# Fitting a minibinder to a Schistocerca tetratricopeptide repeat protein

The target, tetratricopeptide repeat protein 32-like isoform X3 from Schistocerca (possibly one domain of it): MTSTNERRQLEMELTDLIDAENLRGKDAALAYNNRGHLRYLQVNFDGAIEDYDKAIANDPDLAVAYYNRGTVFYRLGKFEDALTDMEQAVRLEAKNGEFAEGLTACLTKKNQVIAK

The starting design, an 82-residue minibinder: MKKKLTKKEKRKEFEKFVKRIAKILEKIDPKPGKAAFLLSNFYFFLRKRLGISKEEFKKFLKERFGDFFEKNPEVLEKFDKQ

Modelled complex:
Amino acid sequence: MTSTNERRQLEMELTDLIDAENLRGKDAALAYNNRGHLRYLQVNFDGAIEDYDKAIANDPDLAVAYYNRGTVFYRLGKFEDALTDMEQAVRLEAKNGEFAEGLTACLTKKNQVIAK
Amino acid sequence: MKKKLTKKEKRKEFEKFVKRIAKILEKIDPKPGKAAFLLSNFYFFLRKRLGISKEEFKKFLKERFGDFFEKNPEVLEKFDKQ
């Protein structure tokens, strides 16, 4: 049994929780952010983005949701979209080193593309 | 349906989650980010169903699974950032 099967199991449990509970605000945002990340780890990038969008819609101040969505955009080569999200994550949590590293990575890639 | 649980019932439910956590932590792998993320999912369920705080959950993890976290110190660090 692989960790992939366990991620799918957790995704199903989160889906059941989202469907069964009337989650709102921060709890809804966290549930969607977590399912989005499980989808990302299973290489379901479209599903991950949809869930991160829902997380942000439920809590626009959830910095990690922007960081996670920016990571997906980065993996997709959408560096301008990734940069926008990483900037927002840093703006919301300026002292988070992981978000700052994500922003730096996006800036580096954007500059490499432009320098052609 | 959301139920109000007695203190004893909450303890029983918590122990059931502990068994699930133990099985996942015994998995072959590894990677600190993956482990931290799986723990964040269990914390979310424990918060919603039992009202446990993040600090209470971290204290429990250190007490019950101390050997794992001694071998994998990055896991709690990454969990705490989430």

The site was a mostly helical surface of the target. Its leucines L10, L14, L17, L30, L38 and L41 offered hydrophobic contacts, with N34 among them and the charged R7, E13 and D27 nearby. The binder faced this surface mainly with helix 2.

All structures and binding effects here were computed, so however reasonable they look, none is a measurement. Each trial altered the running best, at first the starting design, and was compared with it. Changes always refer to binder residues.

## Helix 2 and the target's leucines

Trial 1 combined K27L, F42V and F44N. Binder K27 had grazed the target's N-terminus, F42 had rested on target L10, and F44 had covered target L14, L17, L30 and A31. Predicted affinity decreased. No reliable pose emerged, so new contacts could not be read, but removing both aromatic rings probably cost hydrophobic burial.

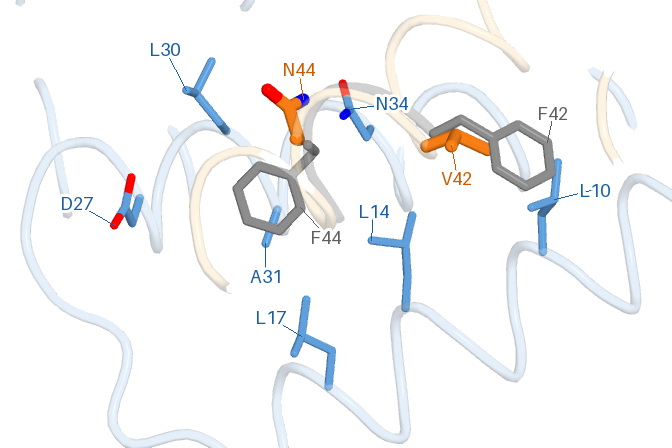
F44N and F42V near target L10, L14 and L17, overlaid on the earlier pose, with old side chains gray, new ones orange and target residues blue. Throughout, dashed lines are the polar contacts of just the one model drawn; a bond that most other predictions lack is treated as absent in the text.

Trial 2 made F44V alone, replacing the ring that lay across target L14, L17, L30 and A31. The variant was predicted to bind worse, and its placement was uncertain. Valine is hydrophobic but short, and likely could not span a patch this broad.

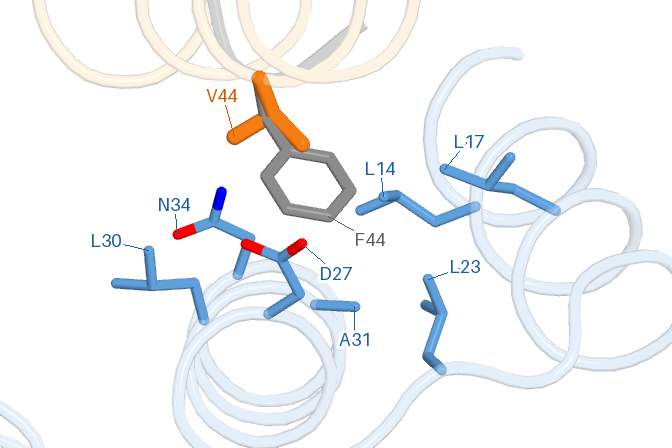
F44V beside target L14, L17, L30 and A31, overlaid on the earlier pose.

Trial 3 brought together K34Q, N41W and F45K. Binder K34 had sat near the like-charged target R7, N41 against target L10 and N34, and F45 against target E13, L14 and L17. The modelled interaction got weaker, with no dependable pose. A bulky tryptophan or a lysine beside leucines may have outweighed any relief from charge repulsion.

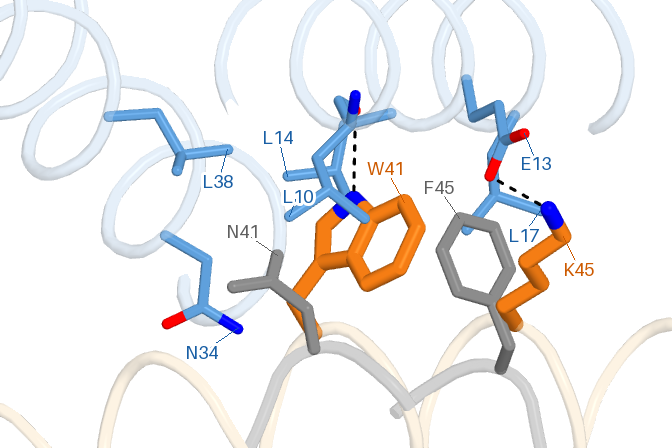
N41W and F45K with target L10, E13, L14, L17 and N34.

In trial 4 the changes were F37W, L38V and R49N. Binder F37 had nestled against target N34, H37, L38 and L41, binder L38 had brushed target L10, and R49 had no lasting partner. The modelled interface deteriorated and the binder's position was unresolved. The larger ring may have fitted poorly, although valine's low helix propensity could also have mattered.

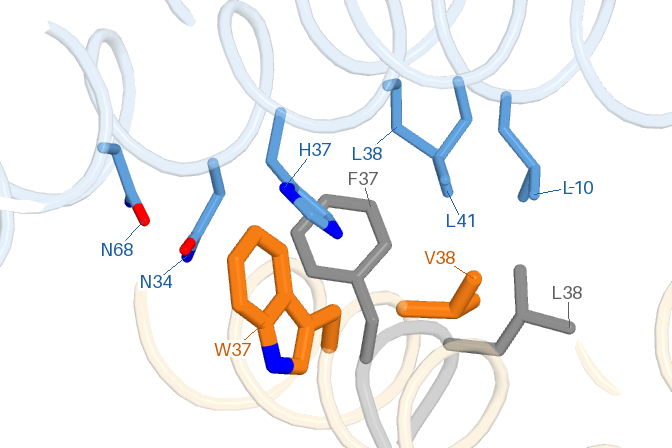
F37W and L38V near target L10, N34, H37, L38 and L41.

Trial 5 tested F37A, F44M and K81R. The two phenylalanines had covered separate patches, around target L38 and L14 respectively, while K81 made no steady contact. Predicted affinity fell, and no trustworthy pose remained. Alanine removes nearly the whole side chain and methionine trades a rigid ring for a flexible chain, so both patches may have been less well covered.

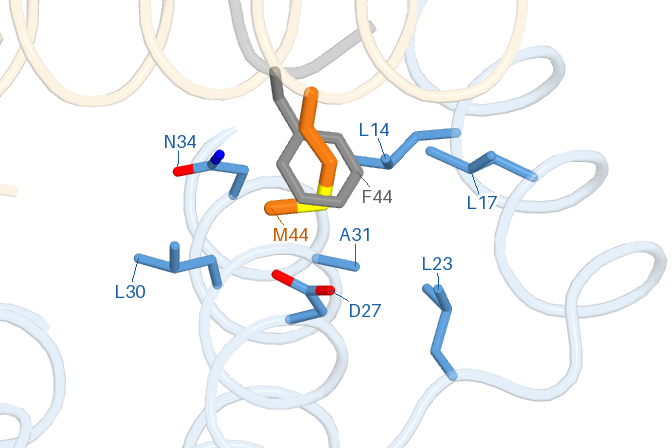
F44M beside target L14, L17, L30 and A31.

Trial 6 introduced F37Y, S40T and F45Y. Binder F37 had contacted the patch around target H37 and L41, F45 had met target E13, L14 and L17, and S40 had no regular contact. This design was predicted to bind worse and could not be placed with confidence. Tyrosine resembles phenylalanine, but its hydroxyl is costly to bury without a partner, which may have told at either position.

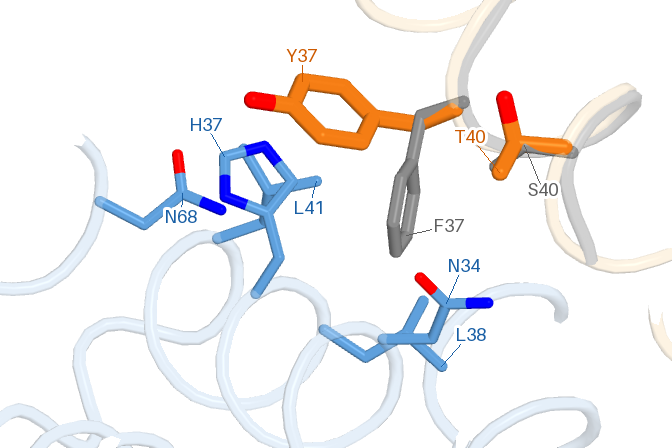
F37Y and S40T near target N34, H37, L38 and L41, overlaid on the earlier pose.

Trial 7 made F44L, F45W and R47K. Both phenylalanines had touched target L14 and L17, and R47 had formed a salt bridge with target D27. The modelled interaction weakened, leaving the pose in doubt. Although each change kept its chemical class, shrinking one side chain and enlarging its neighbor may have spoiled their joint fit.

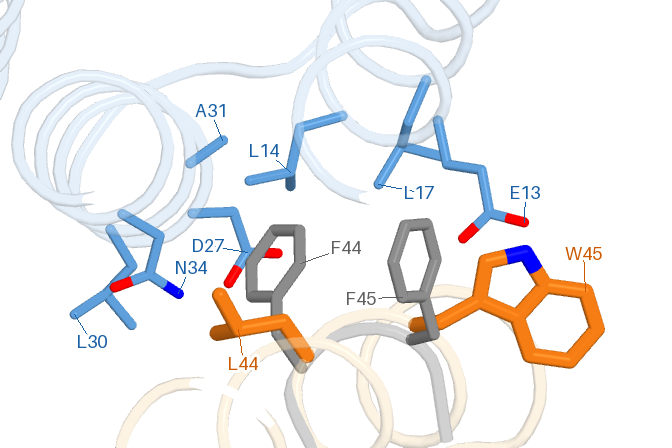
F44L and F45W near target E13, L14, L17 and L30, overlaid on the earlier pose.

## The margins of the contact face

Trial 8 consisted of R49H, at a helix 2 position with no steady target contact. Predicted affinity decreased, and the pose was unreliable. The contacts did not explain this result, a reason for caution in reading the other variants that lacked a clear pose.

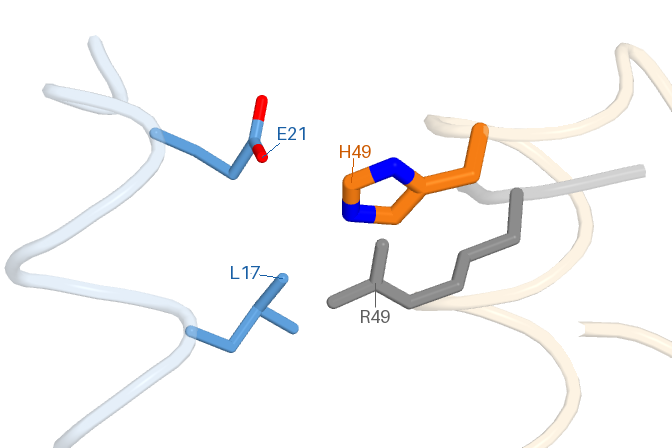
R49H near target L17 and E21.

Trial 9 joined L38P, N41S and R47M. Binder L38 had lightly touched target L10, N41 had met target L10 and N34, and R47 had paired with target D27. The modelled interface deteriorated, with no settled placement. Proline was a natural suspect, since it lacks the backbone NH needed within a helix, but it was not tested alone.

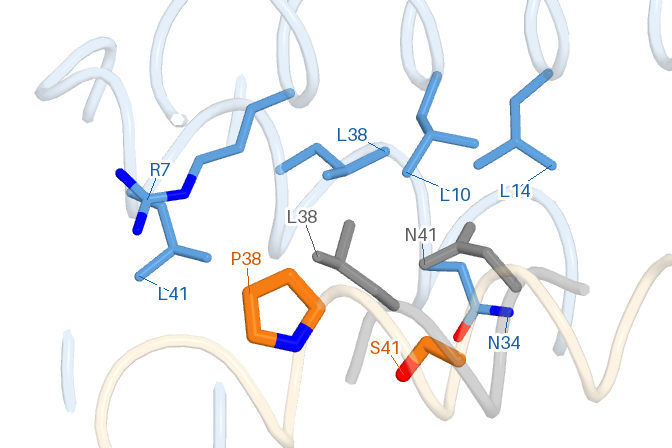
N41S and L38P near target R7, L10 and N34, overlaid on the earlier pose.

Trial 10 comprised K27L, L38D and K81Q. Binder K27 had skimmed target M1, T2 and S3, binder L38 had just reached target L10, and K81 had no lasting contact. The variant was predicted to bind worse and gave no credible pose. Aspartate is a poor helix former and may have been an awkward neighbor for the target's leucine.

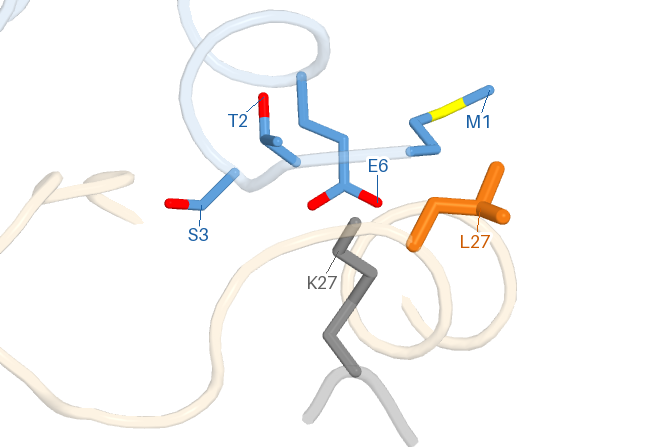
K27L beside target M1, T2, S3 and E6, overlaid on the earlier pose.

## Charged partners and the packing between them

Trial 11 applied R20K, F37Q and R47A. The arginines had formed salt bridges, R20 with target E13 and R47 with target D27, while F37 had lain against target N34, H37, L38 and L41. Predicted affinity dropped, and the pose was indeterminate. Losing the ring or altering either charge pair could have contributed.

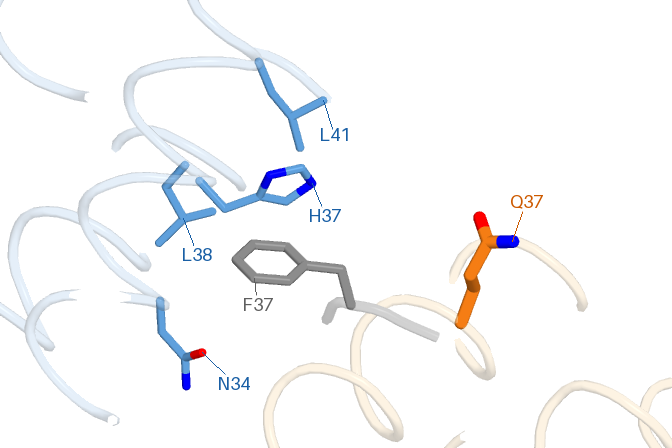
F37Q with target N34, H37, L38 and L41, overlaid on the earlier pose.

Trial 12 combined K34E, F45I and R47Y. Binder K34 had faced the positive target R7, F45 had contacted target E13, L14 and L17, and R47 had bridged to target D27. The modelled interaction got much stronger, and this design became the running best. E34 now formed a salt bridge with target R7, I45 kept contact with target E13 and L17, and Y47 only grazed target D27. Turning repulsion into attraction was a plausible cause, though the three changes were not separated. Evidently the ring at 45 and the salt bridge at 47 were dispensable in this combination.

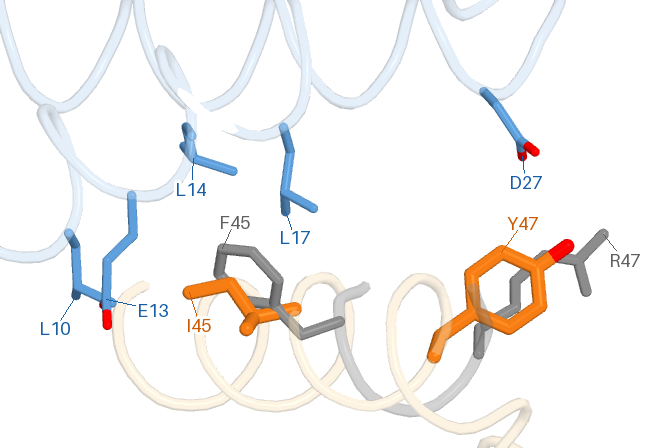
F45I and R47Y with target E13, L14, L17 and D27.

Trial 13 made the single change F42N, where the ring of the new running best lay on target E6 and L10. Predicted affinity decreased sharply, and no reliable pose survived. A small polar amide probably could not replace the ring's cover over target L10.

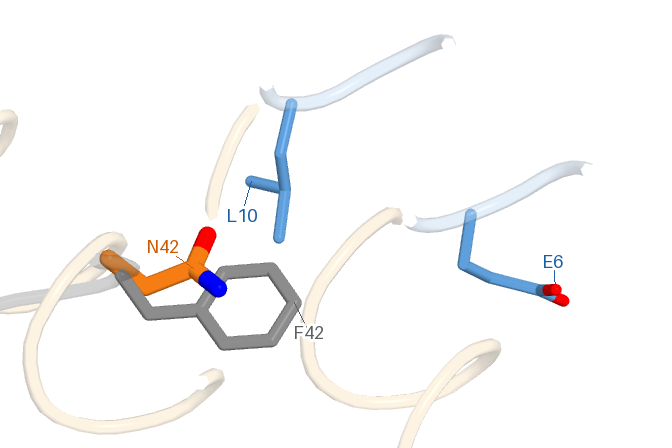
F42N beside target E6 and L10.

Trial 14 tested E34D, L38F and F44R. Binder E34 had paired with target R7, binder L38 had brushed target R7, L10 and L38, and F44 had covered target L14, L17, L23 and A31. The modelled interface deteriorated greatly, and the binder adopted a different pose. D34 retained the salt bridge and touched target L10, F38 met target L10, E13, L14 and L38, and R44 paired with target D27 while leaning on L30. These new contacts apparently did not make up for losing the ring from the leucine patch.

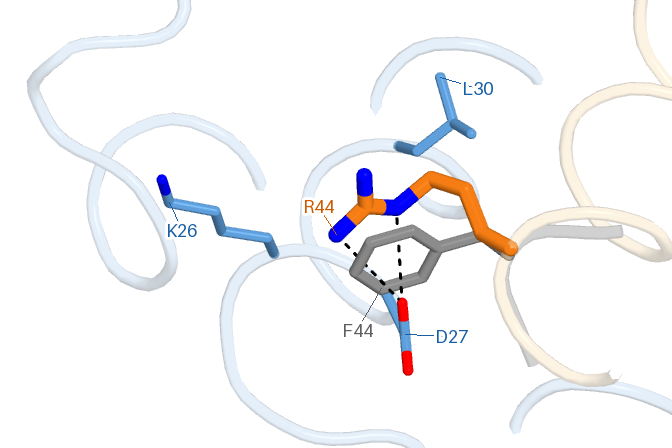
F44R with target K26, D27 and L30, the old binder overlaid on the new pose.

Trial 15 introduced I24L, F42L and K48G. Binder I24 had touched target E6, F42 had touched target E6 and L10, and K48 had lain on target L17 while bridging to D27. The design was predicted to bind worse. L42 still reached target L10 and R49 gained a salt bridge with target E13, but binder positions 20, 24 and 42 all stopped packing against target E6, and G48 scarcely met target L17. Thinner packing, along with glycine's tendency to loosen helices, may explain the loss.

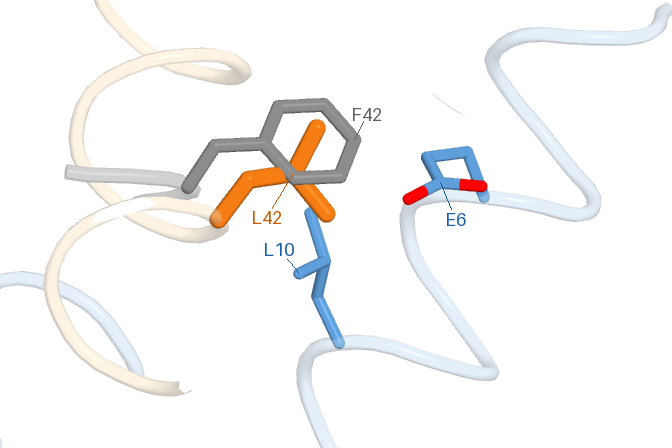
F42L beside target E6 and L10.

Trial 16 isolated N41W, replacing the asparagine that sat against target L10 and N34. The modelled interaction became far weaker, without a dependable pose. This central position probably lacked room for so large a ring.

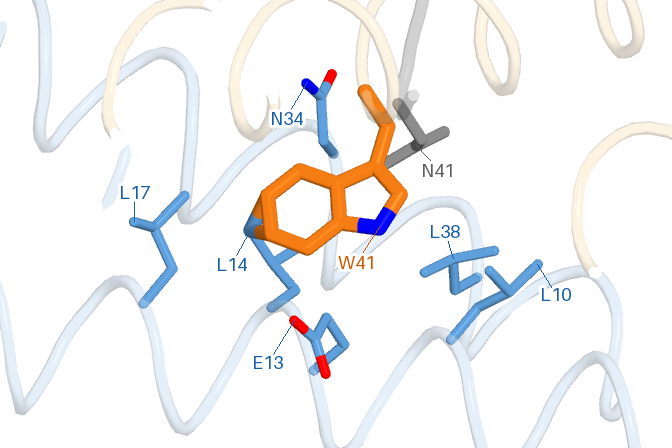
N41W among target L10, L14, N34 and L38.

Trial 17 grouped E34Q, N41D and R49V. Binder E34 had bridged to target R7, N41 had contacted target L10 and N34, and R49 had skimmed target E13 and L17. Predicted affinity fell steeply, and the placement was uncertain. Glutamine cannot form the salt bridge, and aspartate would put a charge beside target L10, so either could have been responsible.

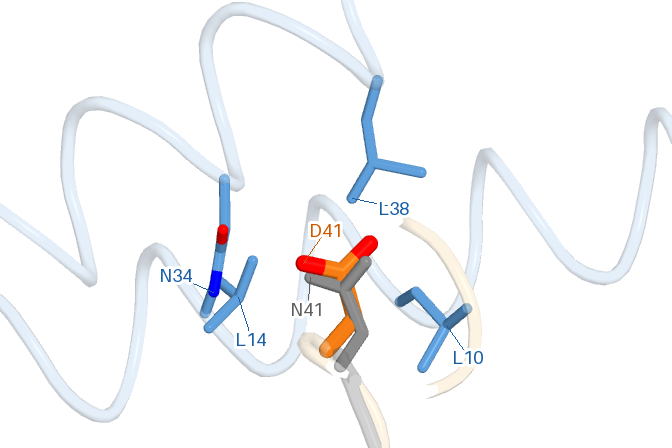
N41D among target L10, L14, N34 and L38.

## The two ends of helix 2

Trial 18 made K48I alone. The lysine had rested on target L17 and formed a salt bridge with target D27. The modelled interface improved, and the change was carried into the running best. I48 packed against target L17, E21, L23 and D27. Nearby, F44 gained contact with target L30, Y47 hydrogen-bonded to target D27, and N41 exchanged its packing on target N34 for a hydrogen bond. Covering the target's leucines was probably worth more here than an exposed charge pair.

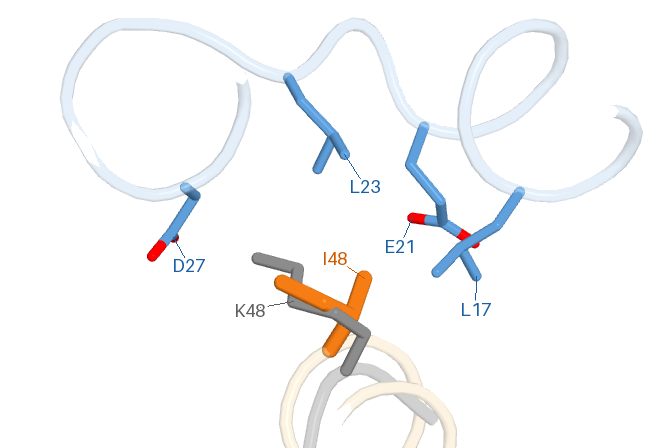
K48I with target L17, E21, L23 and D27.

Trial 19 combined K31E, A35V and L38M. Binder K31 and A35 had no steady contacts, and binder L38 had only brushed target R7, L10 and L38. Predicted affinity increased, and all three changes were kept. M38 packed against target E6, R7 and L10, while E31 and V35 still lacked regular partners. Methionine's long, flexible chain likely filled the gap better, although indirect effects of the other two changes could not be excluded.

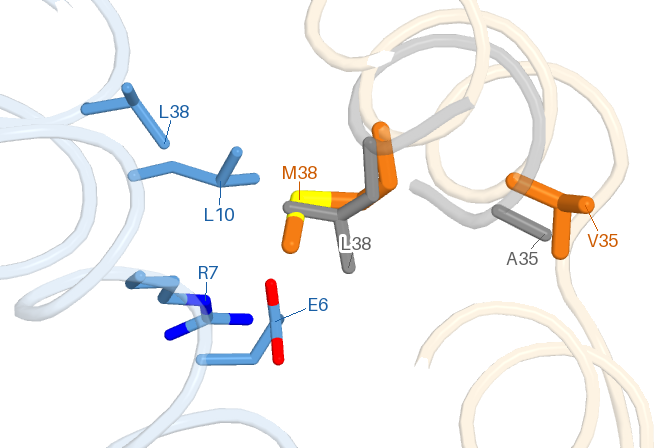
L38M and A35V near target E6, R7, L10 and L38.

## What the target wants from a binder

The best design overall carried K31E, K34E, A35V, L38M, F45I, R47Y and K48I. It was predicted to bind far better than the start, with a confidently modelled interface.

Its sequence: MKKKLTKKEKRKEFEKFVKRIAKILEKIDPEPGEVAFMLSNFYFILYIRLGISKEEFKKFLKERFGDFFEKNPEVLEKFDKQ

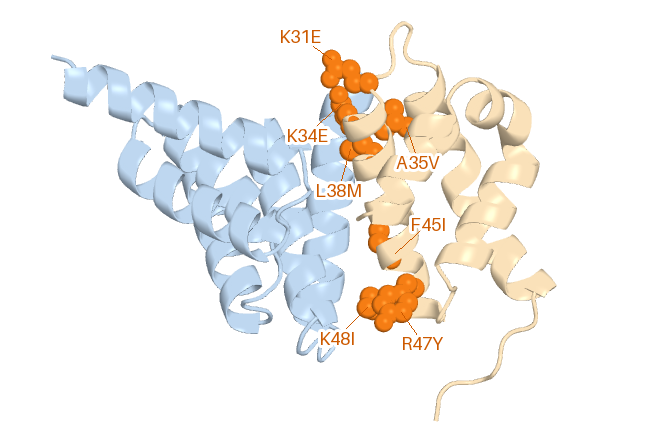
The final complex, with the target pale blue, the binder pale orange and side chains that differ from the start as orange spheres.

The predictions favored a hydrophobic face on binder helix 2, built on F37 against target H37, L38 and L41, F42 against target E6 and L10, and F44 across target L14, L17, L30 and A31. Single changes supported the rings at 42 and 44, whereas F37 was only ever replaced alongside other residues. Among these rings, the small, neutral N41 supplied a hydrogen bond to target N34.

Toward the edges, the predictions favored isoleucine at binder position 48 and, as parts of combinations, methionine at 38 and isoleucine at 45. Polar partners completed the fit: binder E34 with target R7, binder R20 with target E6 and E13, and binder Y47 with target D27. The models argued against small or polar replacements for the three rings, bulk at 41 and, less directly, a positive charge facing target R7 or proline and glycine within helix 2.